What makes a 64-residue minibinder better against a YaeF/YiiX-family amidase?

The surface covered here is a mostly greasy patch on a permuted papain-like amidase of the YaeF/YiiX (C92) family, from Bacillaceae. Phenylalanines, leucines, an isoleucine, alanines and prolines make up much of it, with arginines, a glutamate and exposed backbone around them. The binder is a small helical protein: three helices and a C-terminal tail. Structures and outcomes alike were computed, not measured, so real binding could turn out differently.

Target sequence: MANVYILLTKTGTFFSQAIGLYTKEPYNHVSISIDKELTELYSFGRKKTCNPLRAGFVKENIQDGVYAKFPDTTCEVYALQVSKRQKEKIERTIRHFKQNKNDYRYNLLGIAAVPFGKSLERKYAYFCSQFVATVLKMAGIELWDKPLGLITPGEYRSTRLLQKVYEGPLSTYIATLTEEKPVSIQQKMIQV
Starting binder: MKNLSKHDKELIKLFFKMAKASDSEDLKEFKKAYKKMKKAFEKYPSDFFARYGKQLDNFLDVEF

In silico complex, binder last:
Amino acid sequence: MANVYILLTKTGTFFSQAIGLYTKEPYNHVSISIDKELTELYSFGRKKTCNPLRAGFVKENIQDGVYAKFPDTTCEVYALQVSKRQKEKIERTIRHFKQNKNDYRYNLLGIAAVPFGKSLERKYAYFCSQFVATVLKMAGIELWDKPLGLITPGEYRSTRLLQKVYEGPLSTYIATLTEEKPVSIQQKMIQV
Amino acid sequence: MKNLSKHDKELIKLFFKMAKASDSEDLKEFKKAYKKMKKAFEKYPSDFFARYGKQLDNFLDVEF
């Protein structure tokens, strides 16, 4: 058995204020990582340009880009246990997006459709939670019984198949991985 | 929504204009629609957007 990891963060606040989001949740972004150290971290989001509308498939660095602009960002990290075959399929799917990244763009129209219960699944457009759900589905992993264009970041926090292994500042996450802890304690807690 | 007010309909129209501008990467048109939506919402708060704003906030990762 192997693991993949789900990172929940809060990024960007512009649209939050525009919509009057007085009901803000702690997290508005979800990413998938092949490794515990989050060095192979992928999502759909803002690209590293001065135009914030240039968004699509991105490899994220937790110490750079948008995360450097929000150093006080808290996060949650979840582990998902998968078979070796499922992990290989996830890696193959991510490789496809990496090789074709210029064909993909951010699916803001899909987000606009969510409040109306409409799953807008466009061939070359994803938003973050839709992307992660799609990668998992292509590996035979379906965490919800609903269309992928209706999966929100918050729903990753409520599925029993994801085990929370960290909650706290993103900036200190790596340091918690290097703490000296007995192996049996780490396995029992499933936390950092 | 069948019971949408005139102001709710205007906010929805502006949000879809923003989404279309995002698809075309038209930052000026996007900012124009955003400013109108913010002004309209501040003057006429929306029960529709208050109910669904949580879901929308969870998706939005655009920064200026």

On the target, Leu108, Leu109, Ile111, Ala112, Pro115 and Phe116 formed one greasy stretch, and Phe14, Phe15, Ile19 and Tyr22 another. Pro52 and Leu53 lay in a loop, and the charged residues included Glu25, Arg46, Arg105 and Arg122. The starting binder met the first stretch with helix 1, while its helix 2, helix 3 and tail covered much of the rest. Each candidate below was compared with the parent, meaning the best design up to that point.

1. The first candidate carried one substitution in helix 1, Ile12 to Thr. It outperformed the parent in silico and became the new parent. Ile12 had rested against the target's Phe116, and Thr12 still did, with a smaller and more polar side chain. The whole pose moved a little: binder Met1 reached Phe116, while binder Phe15 and Met18 gained contact with Leu108. Binder Tyr34 lost Phe14, and Leu56 lost Pro115. The gain may have come from this resettling more than from Thr12 itself, since its own contact hardly changed.

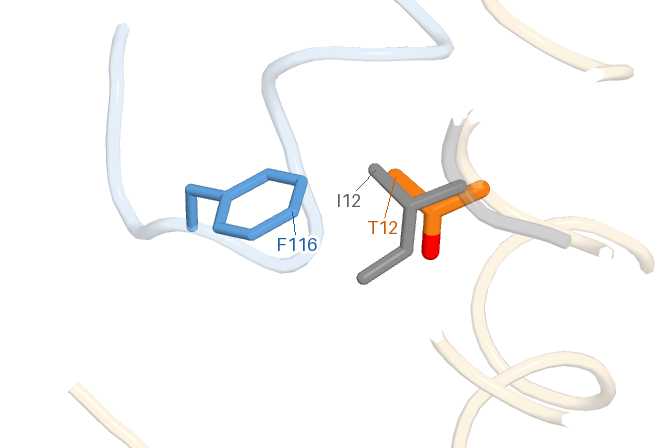
Close-up of Ile12 to Thr, with the old side chain in gray, the new one in orange and the target's Phe116 in blue. Dashes in these pictures mark polar contacts in a single prediction; some don't hold up in repeat predictions, and the text doesn't count them.

2. Next came Lys38 to Glu in helix 2, a reversal of charge. Predicted affinity was about level with the parent's, so the parent stayed as it was. Lys38 had only grazed the target's Phe15, and Glu38 only grazed Phe14. Elsewhere, binder Tyr52 gained a hydrogen bond to the backbone of Ala112 and binder Asn58 one to His29, while Arg51 lost its contact with Pro115. With so little contact at position 38, the charge probably had little to act on in this pose.

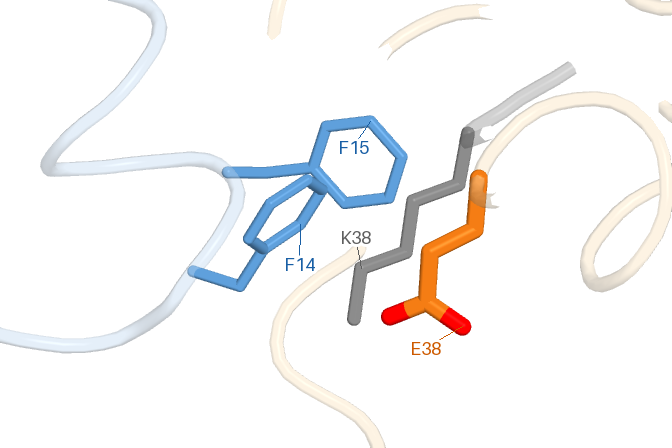
Close-up of Lys38 to Glu, with the target's Phe14 and Phe15.

3. Ser22 to His was tried near the end of helix 1. Predicted binding was stronger than the parent's, and the substitution was carried forward. Ser22 had touched only Leu108 on the target; His22 lay against Leu53, Tyr106 and Leu108. Some contacts went the other way, as Met1 let go of Phe116 and the backbones of binder Asp23 and Asp61 lost hydrogen bonds to Arg105 and Arg46. A likely reason for the net gain is size: the larger aromatic ring could cover more of this mixed greasy and aromatic spot than a serine could.

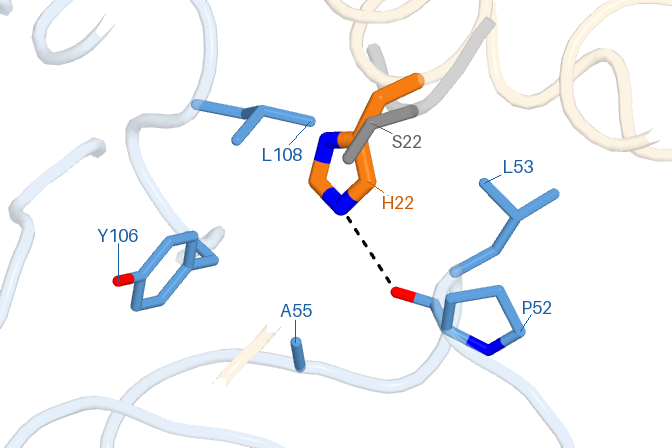
Close-up of Ser22 to His, with the target's Pro52, Leu53, Ala55, Tyr106 and Leu108.

4. Three substitutions arrived together: Phe16 to His in helix 1, Ser46 to Asn in a loop, and Arg51 to Trp in helix 3. This candidate underperformed by a wide margin in silico, and the parent was kept. Phe16 had been packed against the target's Leu109, Ala112 and Phe116, whereas His16 merely brushed Leu109. Position 46 had no steady contact with the target before or after. Trp51 did find new greasy neighbors, Ile111 and Val114, yet that did not rescue the candidate. Losing the hydrophobic Phe16 is a plausible cause, but the three changes were never separated.

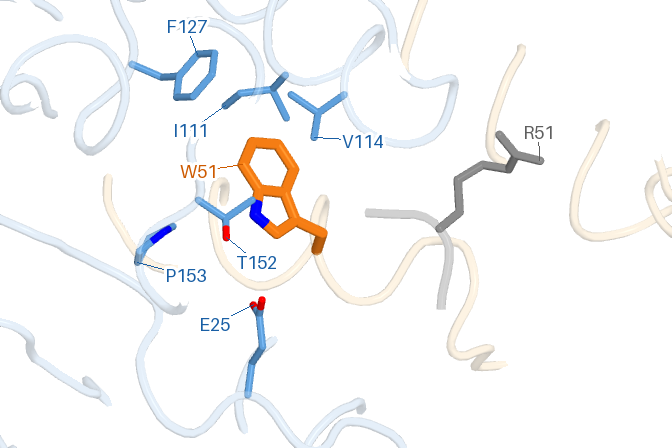
Close-up of Arg51 to Trp, the old binder laid onto the new pose, with the target's Glu25, Ile111, Val114, Phe127, Thr152 and Pro153.

5. Phe64 to Ile changed the last residue of the binder's tail. Predicted affinity showed no real change, and the parent stood. Phe64 had rested on the target's Pro52, and so did Ile64. The backbones of binder His22 and Asp23 both picked up hydrogen bonds to Arg105, without a visible benefit in the prediction. Both side chains are hydrophobic, which probably was enough for a contact with a single proline.

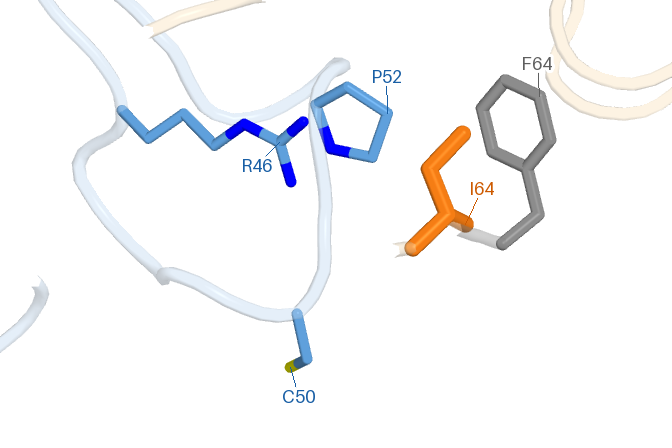
Close-up of Phe64 to Ile, with the target's Arg46, Cys50 and Pro52.

6. In helix 3, Tyr52 to Met swapped an aromatic side chain for a flexible, greasy one. Predicted binding was weaker than the parent's, so the substitution was dropped. Tyr52 had sat against the target's Pro115, and Met52 kept that contact. Binder Gln55 even gained a hydrogen bond to the backbone of Leu150 and contact with Thr152. The listed contacts therefore do not explain the drop; the lost aromatic ring and hydroxyl are only a possible reason.

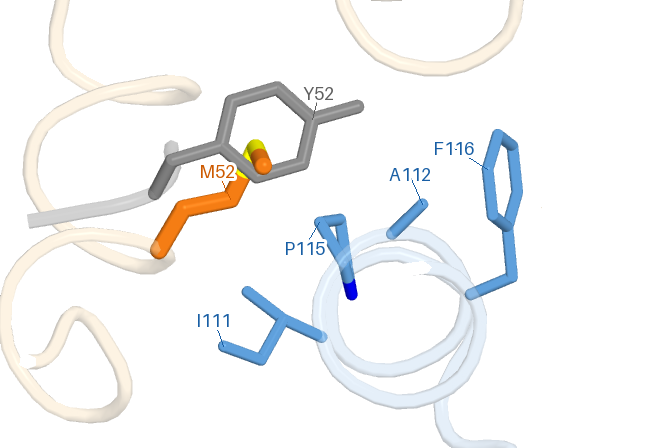
Close-up of Tyr52 to Met, with the target's Ile111, Ala112, Pro115 and Phe116.

7. Another group of three followed: Asp47 to Lys in helix 3, with Leu56 to Ser and Asp57 to Gly in the loop after it. The candidate outperformed the parent in silico, and all three substitutions were carried forward. Asp47 had made no steady contact, and Lys47 only grazed the target's Tyr22. Leu56 had packed on Phe15, while Ser56 had just slight contact with Asn28, Tyr106 and Ile111. The clearest local change was at position 57, where Asp57 had barely met the target but Gly57 formed backbone hydrogen bonds with Ser16 and Asn28. Binder Lys38, Phe48 and Tyr52 also gained contact with Phe15, Phe116 and Ile111 respectively. Glycine's small size may have let the loop come close, though the trial cannot say which substitution earned the gain.

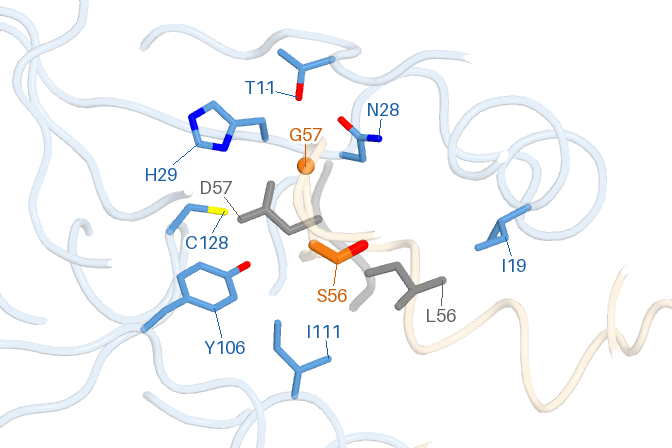
Close-up of Asp57 to Gly and Leu56 to Ser, with the target's Thr11, Ile19, Asn28, His29, Tyr106, Ile111 and Cys128.

8. Lys54 to Ala shortened a side chain in helix 3. Predicted affinity was lower, and the parent was retained. Lys54 had lain against the target's Thr23 and Glu25, and Ala54 still touched both. Farther off, Gly57 lost its backbone hydrogen bond to Asn28 and Asn58 lost its own to Thr11. Alanine has no polar group to offer Thr23 or Glu25, which may be part of the cost.

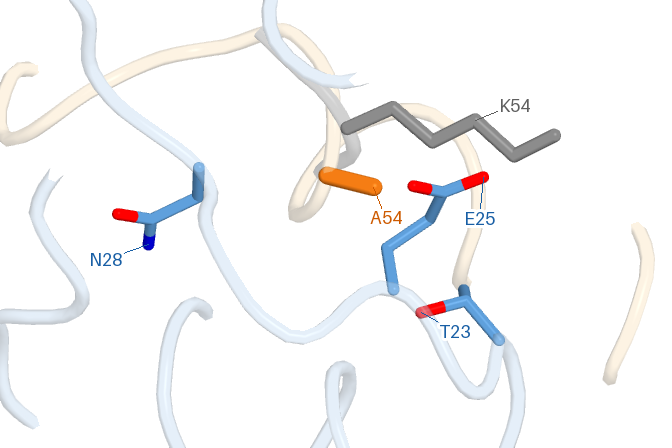
Close-up of Lys54 to Ala, with the target's Thr23, Glu25 and Asn28.

9. Asn58 to Asp, in the loop leading to the tail, added a negative charge at nearly constant size. Predicted binding was about as strong as before, and the parent did not change. Both Asn58 and Asp58 contacted the target's Thr11 and held a hydrogen bond to it through their own backbone. A salt bridge between binder Glu25 and the target's Arg105 was lost. Since the backbone made the key bond, the side chain's identity probably mattered little.

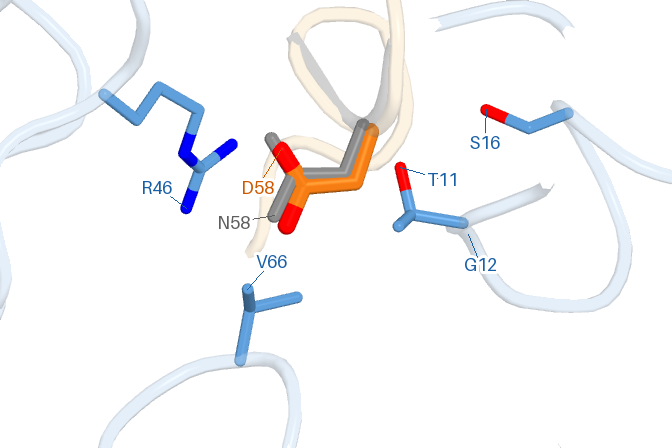
Close-up of Asn58 to Asp, with the target's Thr11, Gly12, Ser16, Arg46 and Val66.

10. Lys38 to Glu was tested again, now on a parent with a different loop and a closer Lys38. This time the candidate underperformed severely in silico, and it was set aside. Lys38 had packed on the target's Phe15, and Glu38 did too. The losses lay elsewhere: Gly57's backbone hydrogen bonds to Ser16 and Asn28, and the salt bridge from binder Glu25 to Arg105. Binder Phe41 and Glu42 gained contact with Ala18 and Phe14, which did not make up for it. The charge reversal may have been costlier once this residue was in fuller contact, but the contacts do not prove it.

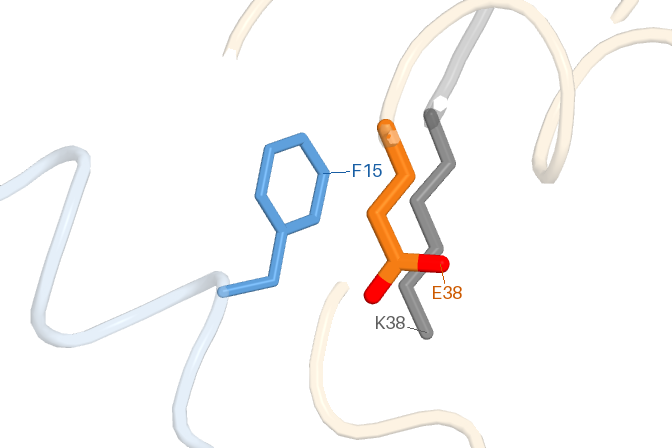
Close-up of Lys38 to Glu, with the target's Phe15.

11. Ala19 to Phe put a large ring in the middle of helix 1. Predicted affinity decreased sharply, and the parent was kept. Ala19 had rested on the target's Leu108 and Leu109, and Phe19 touched the same pair. Meanwhile binder Leu4, Thr12 and Phe16 all lost contact with Phe116. The likeliest reading is one of bulk: phenylalanine is much larger than alanine and may have pushed neighboring contacts away.

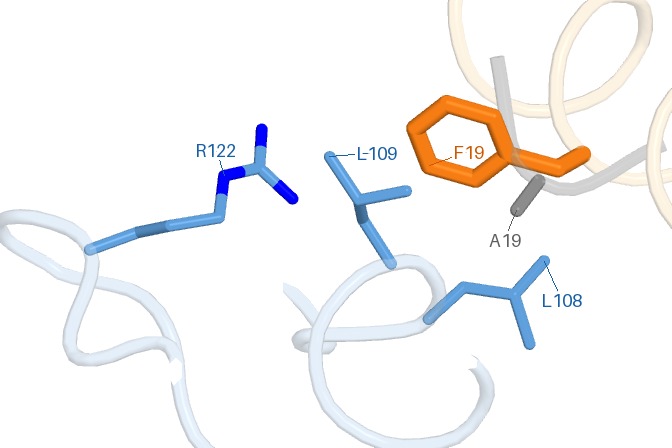
Close-up of Ala19 to Phe, with the target's Leu108, Leu109 and Arg122.

12. Three substitutions were combined here: Arg51 to Met and Tyr52 to Lys in helix 3, and Asp61 to Glu in the tail. Predicted binding was far weaker, and none was carried forward. The pose shifted. Arg51 had packed on the target's Pro115, whereas Met51 sat on Leu21. Tyr52 had covered Ile111, Ala112 and Pro115, but Lys52 had no steady contact. Asp61 had hydrogen-bonded to Ser16 and to the backbone of Thr13, Phe15 and Ser16; Glu61, with the same charge but a longer side chain, only grazed Gln17. Losing both the aromatic contact and this polar network probably hurt, in shares that cannot be divided.

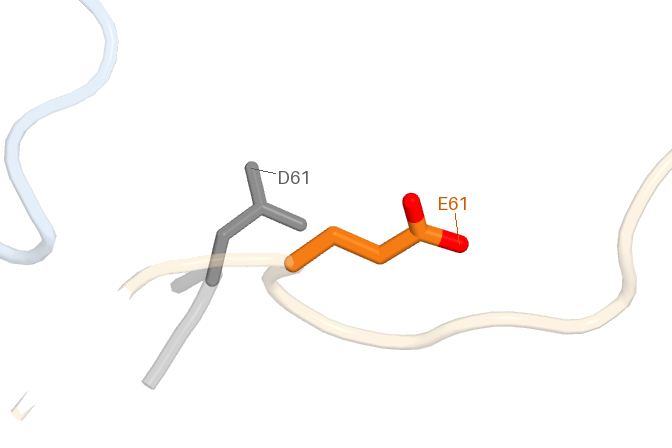
Close-up of Asp61 to Glu, the old binder laid onto the new pose, with no target residue close enough to be drawn.

13. Lys54 to Asp returned to helix 3 with the opposite charge. Predicted affinity was essentially unchanged, leaving the parent in place. Lys54 had contacted the target's Thr23 and Glu25. Asp54 formed a hydrogen bond to Thr23 but sat near Glu25, a like charge. The new bond may have offset the repulsion. Taken with the alanine at this position, the result hints that a polar group counts for more here than a positive charge.

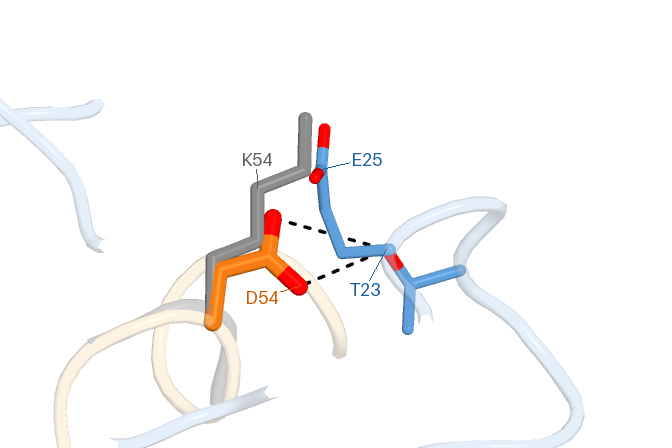
Close-up of Lys54 to Asp, with the target's Thr23 and Glu25.

14. Phe15 to Val trimmed a large side chain in helix 1. The candidate underperformed the parent in silico and was not adopted. Phe15 had reached the target's Leu108, Ile111 and Ala112, while Val15 kept only Ala112. The backbone hydrogen bonds from binder Gly57 and Asn58 were lost as well. Valine is hydrophobic too, so the shortfall was probably one of size.

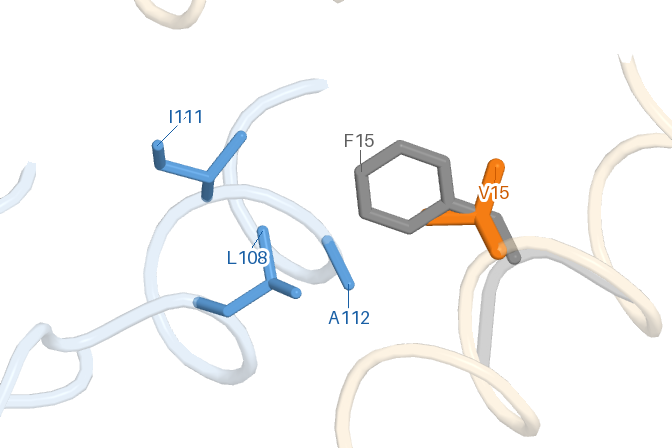
Close-up of Phe15 to Val, with the target's Leu108, Ile111 and Ala112.

15. Leu60 to Met altered a greasy residue in the tail. Predicted binding was weaker, and the parent remained. Leu60 had packed on the target's Phe15; Met60 did so and added Ile19. Even so, the backbone hydrogen bonds from Gly57 to Ser16 and Asn28, and from Asn58 to Thr11, disappeared. Those losses may account for the drop, though why methionine would cause them is not clear from the contacts.

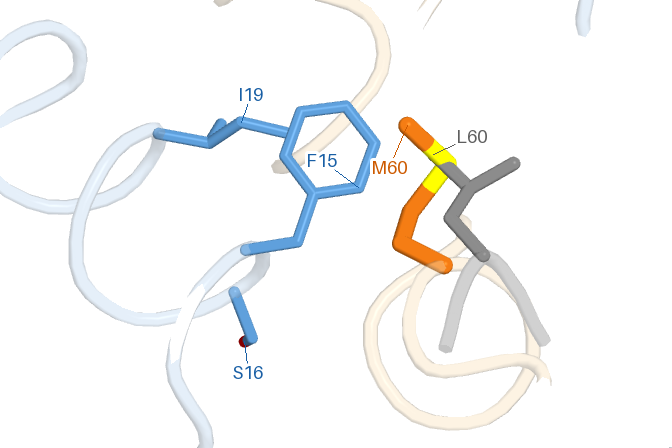
Close-up of Leu60 to Met, with the target's Phe15, Ser16 and Ile19.

The best design overall was therefore the candidate from the seventh trial. It combined Ile12 to Thr, Ser22 to His, Asp47 to Lys, Leu56 to Ser and Asp57 to Gly, and its predicted affinity was far higher than the starting design's.

Final binder: MKNLSKHDKELTKLFFKMAKAHDSEDLKEFKKAYKKMKKAFEKYPSKFFARYGKQSGNFLDVEF

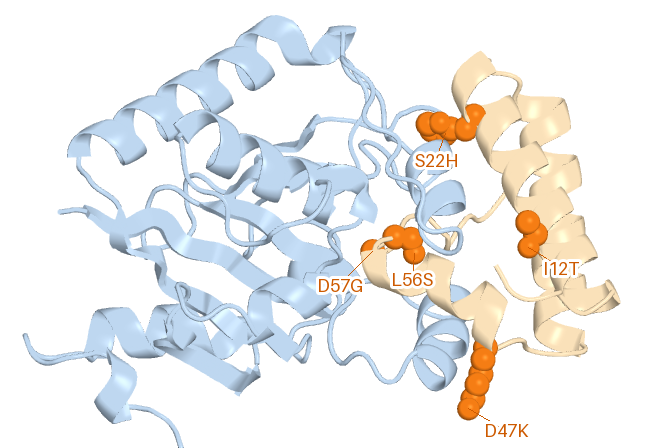
The whole final complex, with the target in pale blue, the binder in pale orange and the side chains that differ from the start as orange spheres.

What did this target want, according to the predictions? Helix 1 carried much of the interface. Position 15 favored a large aromatic side chain over valine, and position 19 favored a small one, with phenylalanine strongly disfavored. Position 22 suited histidine better than serine, and threonine did better than isoleucine at position 12. Phe16 looked worth keeping against Leu109, Ala112 and Phe116, but its replacement was tested only in company.

In helix 3, Tyr52 was the better choice over methionine, and lysine there was part of a much weaker candidate. Position 54 tolerated lysine or aspartate but not alanine, so the predictions favor something polar near Thr23 and Glu25. Lys38 was the safer choice in helix 2, because glutamate went from harmless to very costly when the surrounding design changed.

In the loop and tail, the predictions favor keeping the backbone close to Ser16, Asn28 and Thr11. Gly57 fits that picture, although it came with two other substitutions. Leu60 beat methionine, and Asp61 is best left alone until its change to glutamate is tested by itself. Positions 58 and 64 were more forgiving: asparagine or aspartate served at the first, phenylalanine or isoleucine at the second. The things to avoid were extra bulk at position 19, lost bulk at position 15, and the assumption that a kept contact means kept affinity.